The target is a bacterial aminoglycoside adenylyltransferase.

Target sequence: MNDLHIELIHQLFAASDKINLPLWLQGGWAIDAKLHRITREHEDIDIAYPGDRHAEFLCLLHAFGCVITEQTSYGFLAQSQGILLDCEPCVRIADDYELEGLPPGTCPLEPNGTLGGKLVRCTSWEAILWDYFYYLEEVPQSEWRPKDFHSFALAKDSFGEAATHNLHEQFKRLY

Starting minibinder: MKTQPEKILEFAEKNDPEEFMKKLAEIAKSYGFDVPENFPDYPSPSDSRKDFLKENGLSIRDMRASR

Predicted complex (target, then binder):
């Protein structure tokens, strides 16, 4: 249920802000927050967090009843009350934060989305689209779900077709 | 009657960040999380991600699979 996701997001982000631990929405919830509307039912919550404060983030998650369920190749999964959290560390570079291997500006400190009437931090459109470029290369489109096509189209429309094309060409040179 | 998350956030509002972090650690410990006495730096994600992928023979495909 989207309402339960939004509530958990608000709880975690409010608590993390109190200890100056910036968090960023990624994936489907980042798209909705950056569009300022809910576009579908979501299955999980994707979060980027400062990797150099991993233990503090784990402490925060456990305090809110989240349990770590799996290590992944890029981070870890946690679960709270049937809600799946998909967590990825970002790198602190001076006073900024970045997801590694992507064009700069991935984790802006200025809140850039809204969800349930509140400001939230989200990863950049470039970061969102970069993930879809990996998906294009590694997953046959016959295996894409309708939500994958829809969400990708929303991101491309929001970022702009010419800008998306240029970003995709940049990705191809690095992939 | 206030929920646990509501109590946590009320405490956050009334106390400074250091006191709030101590409260979070106390609550996490009550759930069985082994809270570090100090919060050591996590290895840099850049070093960890590259090394993890290489050491485990994983591809970029495993890095950002959509769910």

All structures and binding changes here come from a model's predictions, and none was measured in the lab.

The first mutant swaps the binder's M to L at position 21 and D to G at position 41. M21, in helix 2, rests against target I19, E56 and C59, while loop residue D41 grazes target D52. Predicted affinity decreases sharply, so the starting design remains the parent sequence. L21 keeps only C59, G41 makes no lasting contact, and the binder shifts. Branched leucine may lack the reach of methionine, though glycine could also loosen the loop.

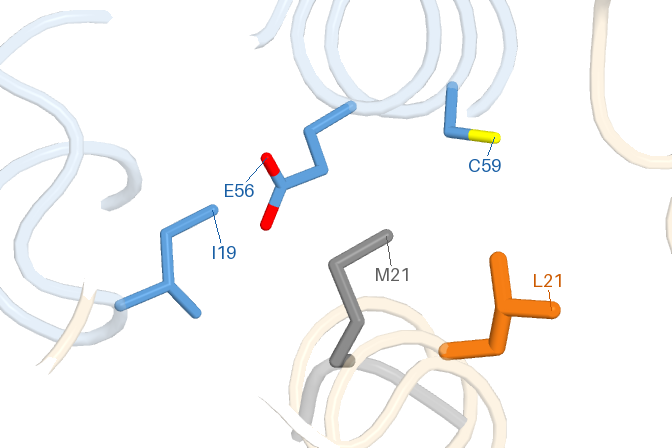
M to L at position 21 beside target I19, E56 and C59, with the old side chain gray, the new one orange and target residues blue. Dashes in these pictures mark polar contacts in a single prediction; the text counts only contacts that most of the models share.

Next come L to R at position 9 and L to I at position 24. L9, in helix 1, lies against target Q11, A14, A15 and F64, and L24 against target L60 and A63. This mutant ranks far worse and is dropped. The model cannot place it reliably, so its contacts are unknown. A charge on this largely nonpolar surface is a plausible cost, as is isoleucine's different branching.

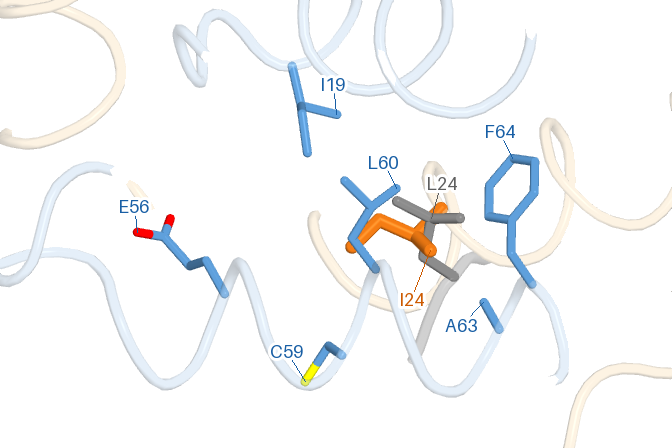
L to I at position 24, with target I19, E56, C59, L60, A63 and F64.

Three swaps follow: K to E at position 50, F to L at position 52 and R to V at position 67. In helix 3, K50 brushes target E100 and F52 covers target T72 and S73; terminal R67 lightly touches target D44, D86, R145 and K147. The mutant is predicted to bind much more weakly and is set aside. E50 and L52 have no steady partners, and V67 meets target Y132 in a shifted pose. Removing positive charge near an acidic surface probably hurts, as may losing the aromatic ring.

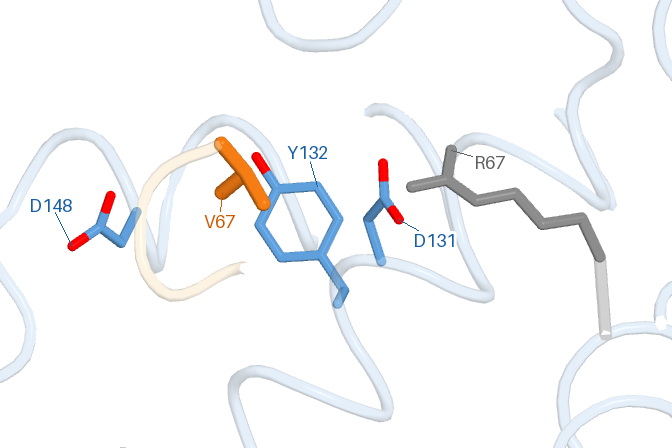
R to V at position 67 near target D131, Y132 and D148, with the old binder overlaid on the new pose.

Now take S to V at position 46 and R to G at position 61. S46, in helix 3, only skims target V91 and E100, while R61, in helix 4, leans on target E138. Predicted affinity increases, and this mutant becomes the parent sequence. V46 sits against target P89 and V91, and G61 just grazes target Y134. Binder S44 and R49 gain hydrogen bonds to the target backbone at G51 and Y74, respectively, and R49 pairs with E100. Valine plausibly suits this nonpolar patch better than serine, but neither swap is tested alone.

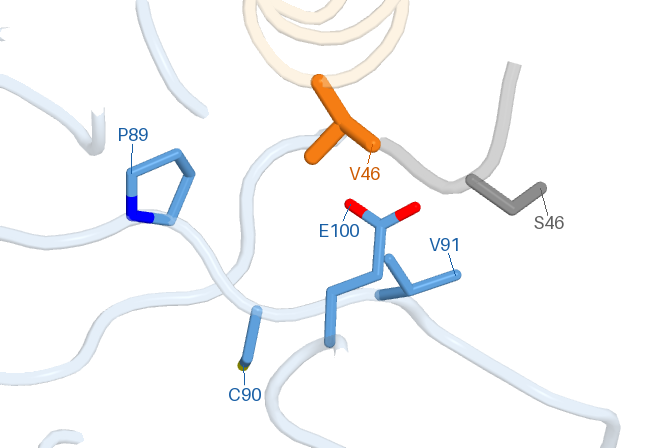
S to V at position 46 near target P89, C90, V91 and E100, with the old binder overlaid on the new pose.

The next mutant has A to F at position 12, F to Y at position 20 and V to L at position 46. A12 touches target K18 and hydrogen-bonds to it through the backbone, F20 contacts target A15, K18 and I19, and V46 covers P89 and V91. By the model it is far less likely to bind, and the parent sequence stays. F12 loses K18, Y20 moves toward target E56 and hydrogen-bonds to it, and L46 adds target G51. Helix 1 loses contacts with target Q11 and F64, perhaps displaced by the added bulk.

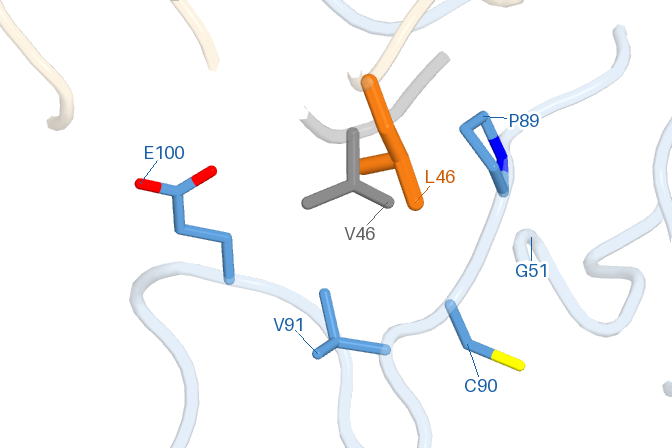
V to L at position 46, with target G51, P89, C90, V91 and E100.

F to Y at position 20 returns, with F to L at position 33 and A to S at position 65. F20 lies on target A15, K18 and I19, loop residue F33 on target L58, C59 and H62, and A65 on target E138. The ranking is far worse, so none is kept. No dependable arrangement emerges to explain this, though a smaller side chain at 33 might leave hydrophobic target surface uncovered.

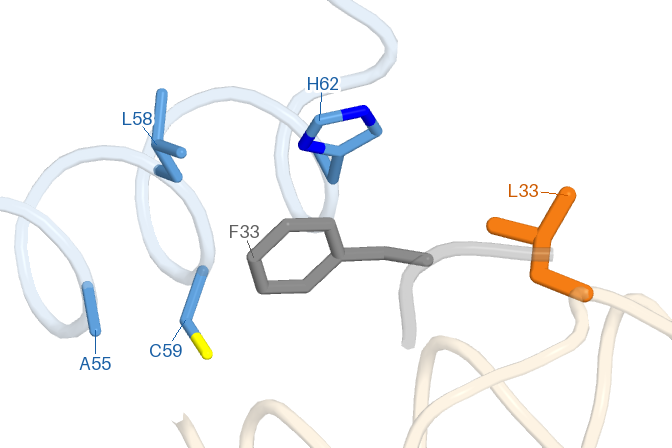
F to L at position 33 near target A55, L58, C59 and H62, with the mutant overlaid on the parent's pose.

Consider P to Y at position 17 together with V to L at position 46. P17, in helix 2, touches target K18, and V46 touches target P89 and V91. Predicted affinity falls steeply, and the pair is discarded. L46 keeps those partners and again adds G51. Y17, however, has no stable contact, and the backbone hydrogen bonds from binder A12 and N15 to K18 disappear. Disruption around K18 seems the likelier cause, although leucine is not cleared.

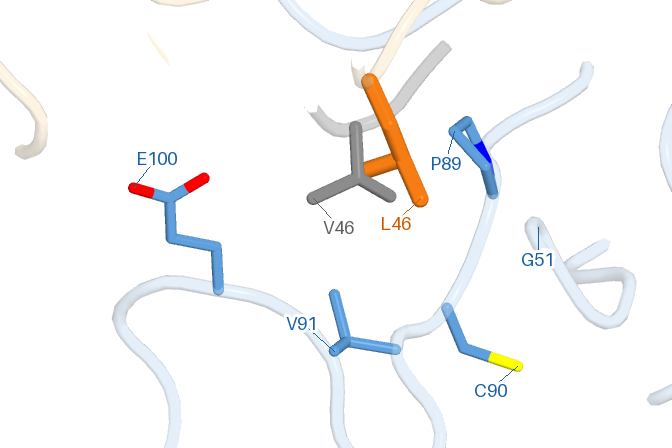
V to L at position 46 beside target G51, P89, C90, V91 and E100.

Another mutant combines M to R at position 21, N to H at position 56 and R to K at position 67. M21 contacts target I19, E56 and C59, and N56 has no steady partner. In this parent sequence, R67 forms salt bridges with target D46 and E88 and lies on target Y74. Binding is predicted to be much weaker, so the mutant is dropped. R21 and H56 make no lasting contacts, while K67 keeps Y74 and E88 and trades D46 for D86. Losing methionine's nonpolar packing is a likely cost.

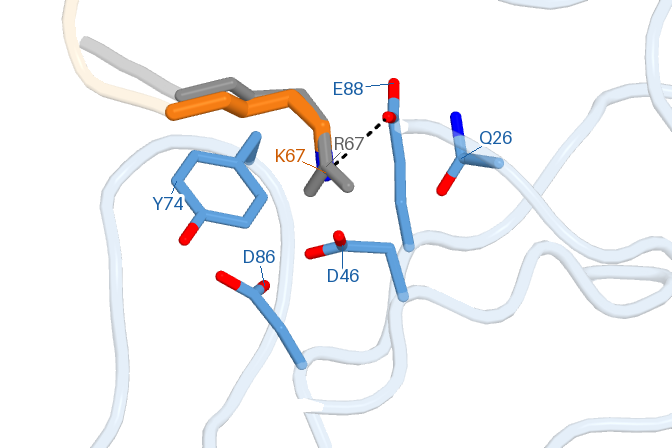
R to K at position 67, with target Q26, D46, Y74, D86 and E88.

Next are P to V at position 17, Y to M at position 31 and I to V at position 60. The old residues touch target K18, A63 and E100, respectively. This mutant ranks worse, and the parent sequence is unchanged. V17 reaches both K18 and I19, but M31 only brushes target H62 and G65, and V60 hardly reaches E100. The binder shifts, losing Y42's contacts with target H54 and A55 and S44's hydrogen bond. These losses may outweigh the packing gained.

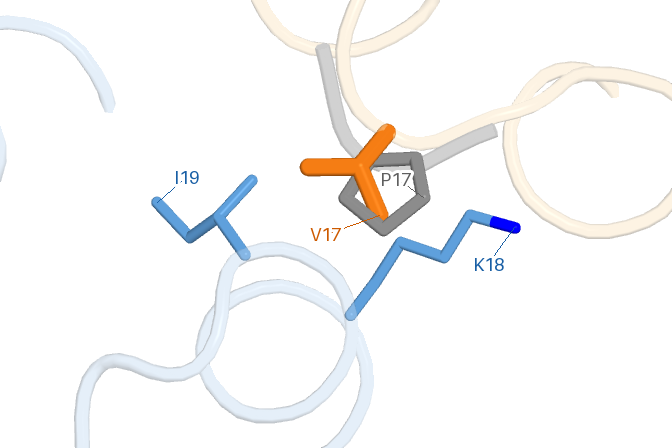
P to V at position 17, with target K18 and I19.

Now the swaps are F to L at position 20, K to R at position 50 and G to W at position 61. F20 sits on target A15, K18 and I19, K50 forms a salt bridge with target E100, and G61 skims target Y134. The model finds binding far less likely, and the swaps are rejected. W61 nestles against target G101, W130, Y134 and L174, but R50 has no partner and L20 slides toward target E56 and C59. Helix 1 leaves Q11 and F64, suggesting that new local contacts cannot compensate for a displaced binder.

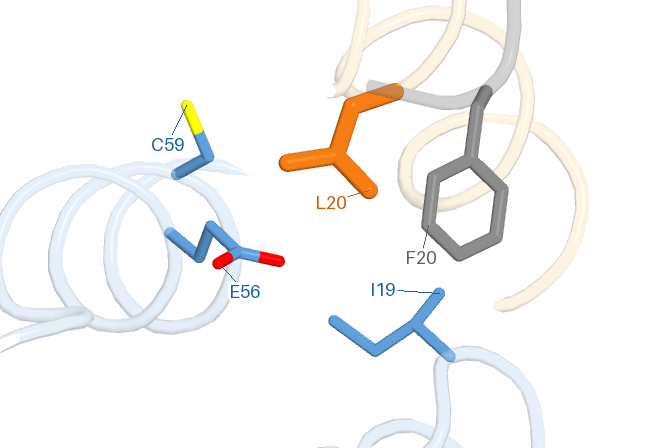
F to L at position 20 near target I19, E56 and C59, with the old binder overlaid on the new pose.

Then come Y to E at position 42, S to P at position 44 and L to I at position 53. In the loop before helix 3, Y42 rests on target H54 and A55, and S44 hydrogen-bonds to the backbone of target G51; L53 has no regular contact. Predicted affinity decreases greatly, so these are left behind. E42 and P44 merely graze target D52 and G51, I53 stays unengaged, and binder P45 loses its packing as the pose moves. The loop probably misses the ring and the hydrogen bond, which proline cannot donate.

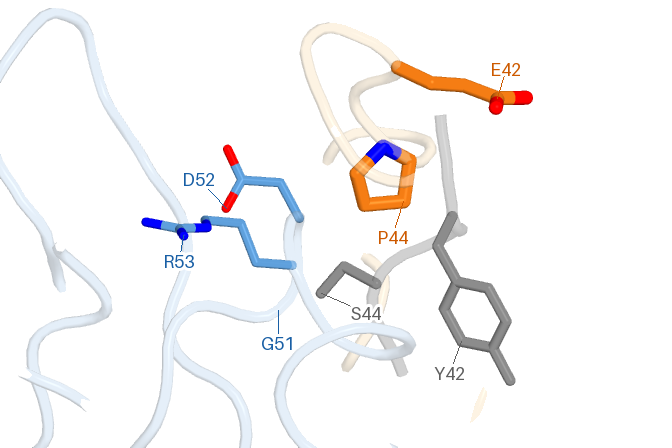
Y to E at position 42 and S to P at position 44 near target G51, D52 and R53, with the old binder overlaid on the new pose.

The following mutant pairs N to D at position 15 with R to Y at position 67. N15 makes a backbone hydrogen bond to target K18, and R67 engages target D46, E88 and Y74. It ranks much worse and is not kept. Neither new residue holds a contact, and the binder shifts. Tyrosine cannot replace the salt bridges, a likely cost. Aspartate might seem suited to K18, but no such pairing appears.

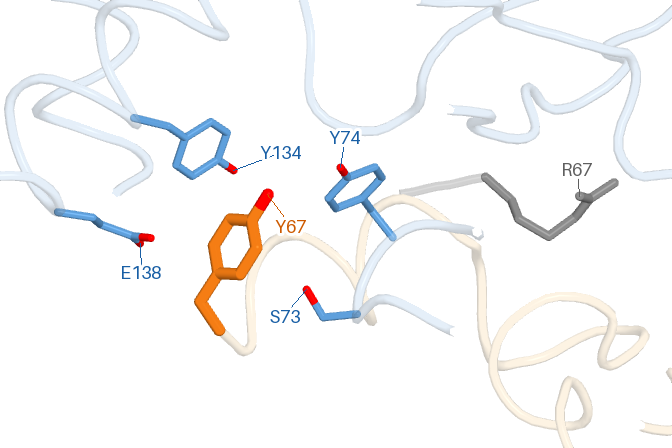
R to Y at position 67 near target S73, Y74, Y134 and E138, with the old binder overlaid on the new pose.

F to L at position 20 and K to R at position 50 now appear with G61 unchanged. F20 starts on target A15, K18 and I19, and K50 on target E100. This mutant is predicted to bind far more weakly and is dropped. R50 pairs with target E88, L20 touches I19 and E56, and helix 1 again leaves Q11 and F64. The earlier displacement therefore does not require W61. Both leucine and tyrosine at 20 accompany this slip, hinting that phenylalanine helps seat helix 1.

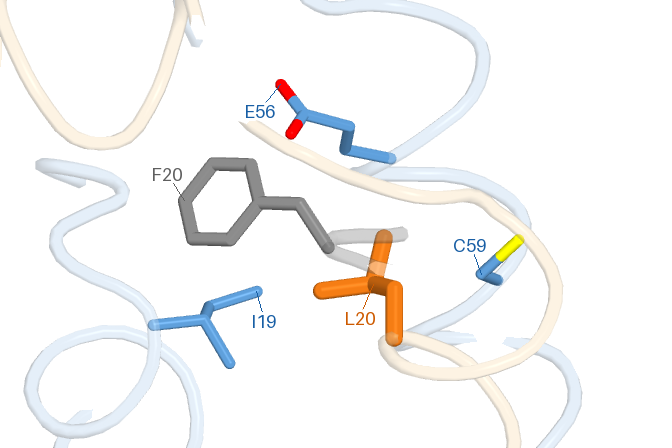
F to L at position 20 beside target I19, E56 and C59, with the old binder overlaid on the new pose.

Take Y to F at position 42 and P to K at position 45. Y42 contacts target H54 and A55, and P45, early in helix 3, fits against target G51, H54 and P89. By the model, binding becomes far less likely, so the parent sequence stays. The placement is too uncertain to read contacts from. Replacing compact, rigid proline with a long charged chain is the more drastic change, but the lost hydroxyl may also matter.

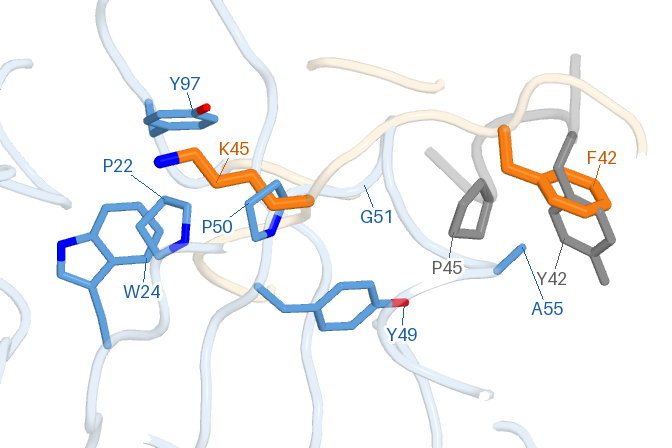
Y to F at position 42 and P to K at position 45 near target P22, W24, Y49, P50, G51, A55 and Y97, with the mutant overlaid on the parent's pose.

Next, S to D at position 44 joins R to K at position 67. S44 hydrogen-bonds to target G51, and R67 contacts target D46, E88 and Y74. Predicted affinity drops a long way, and both swaps are discarded. K67 remains well connected, with salt bridges to target D86 and E88 and a hydrogen bond to target Q26. D44 loses G51, plausibly because a carboxylate cannot donate serine's hydrogen bond. Helix 1 also slips, which these local changes do not explain.

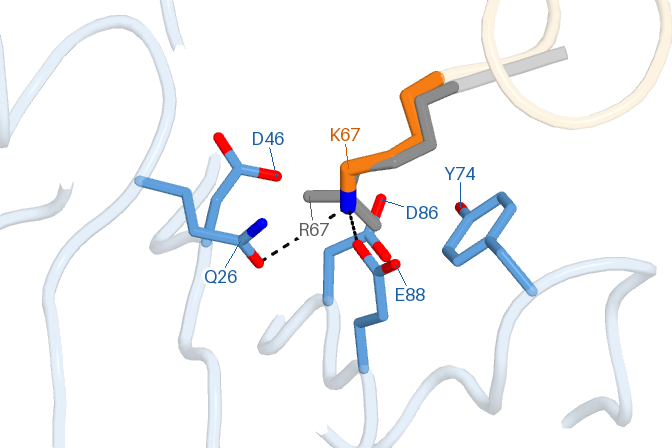
R to K at position 67 beside target Q26, D46, Y74, D86 and E88.

This mutant carries L to Q at position 9, F to H at position 39 and A to I at position 65. L9 touches target Q11, A14 and A15, loop residue F39 covers target A55, E56 and C59, and A65 meets target E138. It ranks far worse and is abandoned. The model settles on no trustworthy pose. Making two hydrophobic contact residues polar is a reasonable suspect, and fits the earlier result with arginine at 9.

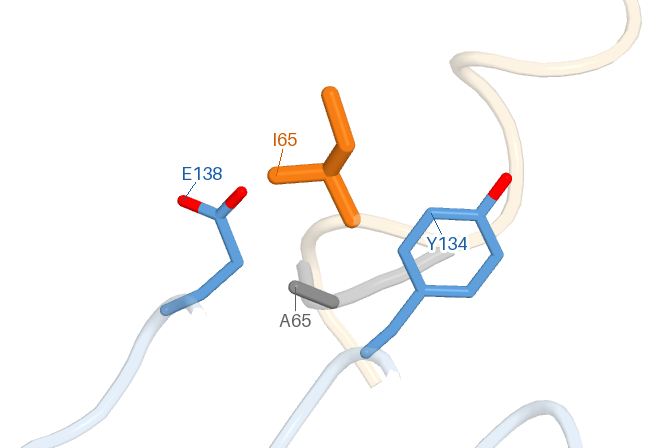
A to I at position 65, with target Y134 and E138.

Now consider Y to R at position 31, P to A at position 40 and K to E at position 54. Y31, in helix 2, lies against target A63, while P40 and K54 have no steady target contacts. The mutant is predicted to bind more tightly and becomes the parent sequence. R31 hydrogen-bonds to the backbone of A63, and binder Y42 gains target L58, though K50 loses its salt bridge to E100. Arginine may suit an exposed carbonyl near the end of this target helix. A40 and E54 stay off the target but could contribute indirectly.

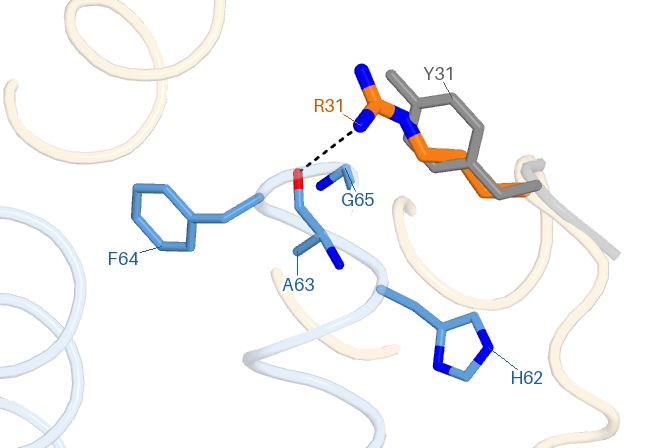
Y to R at position 31, with target H62, A63, F64 and G65.

Then come M to F at position 21, A to G at position 25 and P to G at position 43. M21 contacts target I19, E56 and C59, while A25 and P43 brush target C59 and H54, respectively. Predicted affinity is much lower, so the parent sequence stands. F21 keeps the same partners, G25 still grazes C59, and G43 loses touch. Binder V35 and P36 also lose contacts. These changes hardly explain so large a drop; the glycines may destabilize the helix and loop.

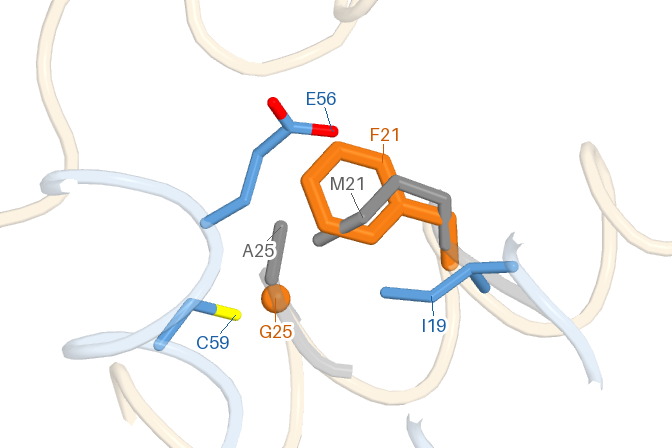
M to F at position 21 and A to G at position 25, with target I19, E56 and C59.

The best design overall carries R31, A40, V46, E54 and G61. It ranks far better than the start, and the model is confident in its interface.

Final sequence: MKTQPEKILEFAEKNDPEEFMKKLAEIAKSRGFDVPENFADYPSPVDSRKDFLEENGLSIGDMRASR

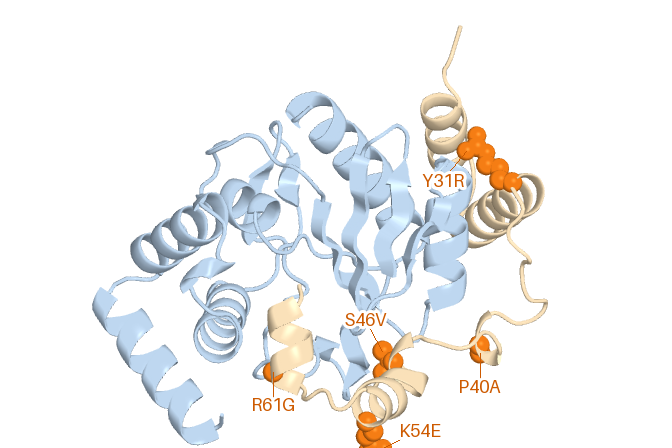
The final complex, with the target pale blue, the binder pale orange and side chains that differ from the start as orange spheres.

The predictions favor hydrophobic coverage of the target helices bearing A15, I19, C59, A63 and F64, supplied by binder L9, F20, M21, L24, F33 and F39. They favor keeping compact A12 and P17 beside target K18, along with the backbone hydrogen bonds from A12 and N15. At the edge, arginine at 31 can hydrogen-bond to the backbone of target A63.

In the middle, the favored pattern is binder Y42 against target H54, a hydrogen-bond donor at 44 for target G51, and compact P45 and V46 against target P89. Beyond it, binder R49, R64 and R67 supply positive charge to the acidic target surface of D46, D86, E88, E100 and D131.

The predictions disfavor polar or charged replacements on the hydrophobic face, large rings beside K18, and an uncharged residue at 67. Even conservative swaps at 20 and 21 appear only in mutants that rank far worse. Because every mutant changes several residues, these preferences are inferences from combinations.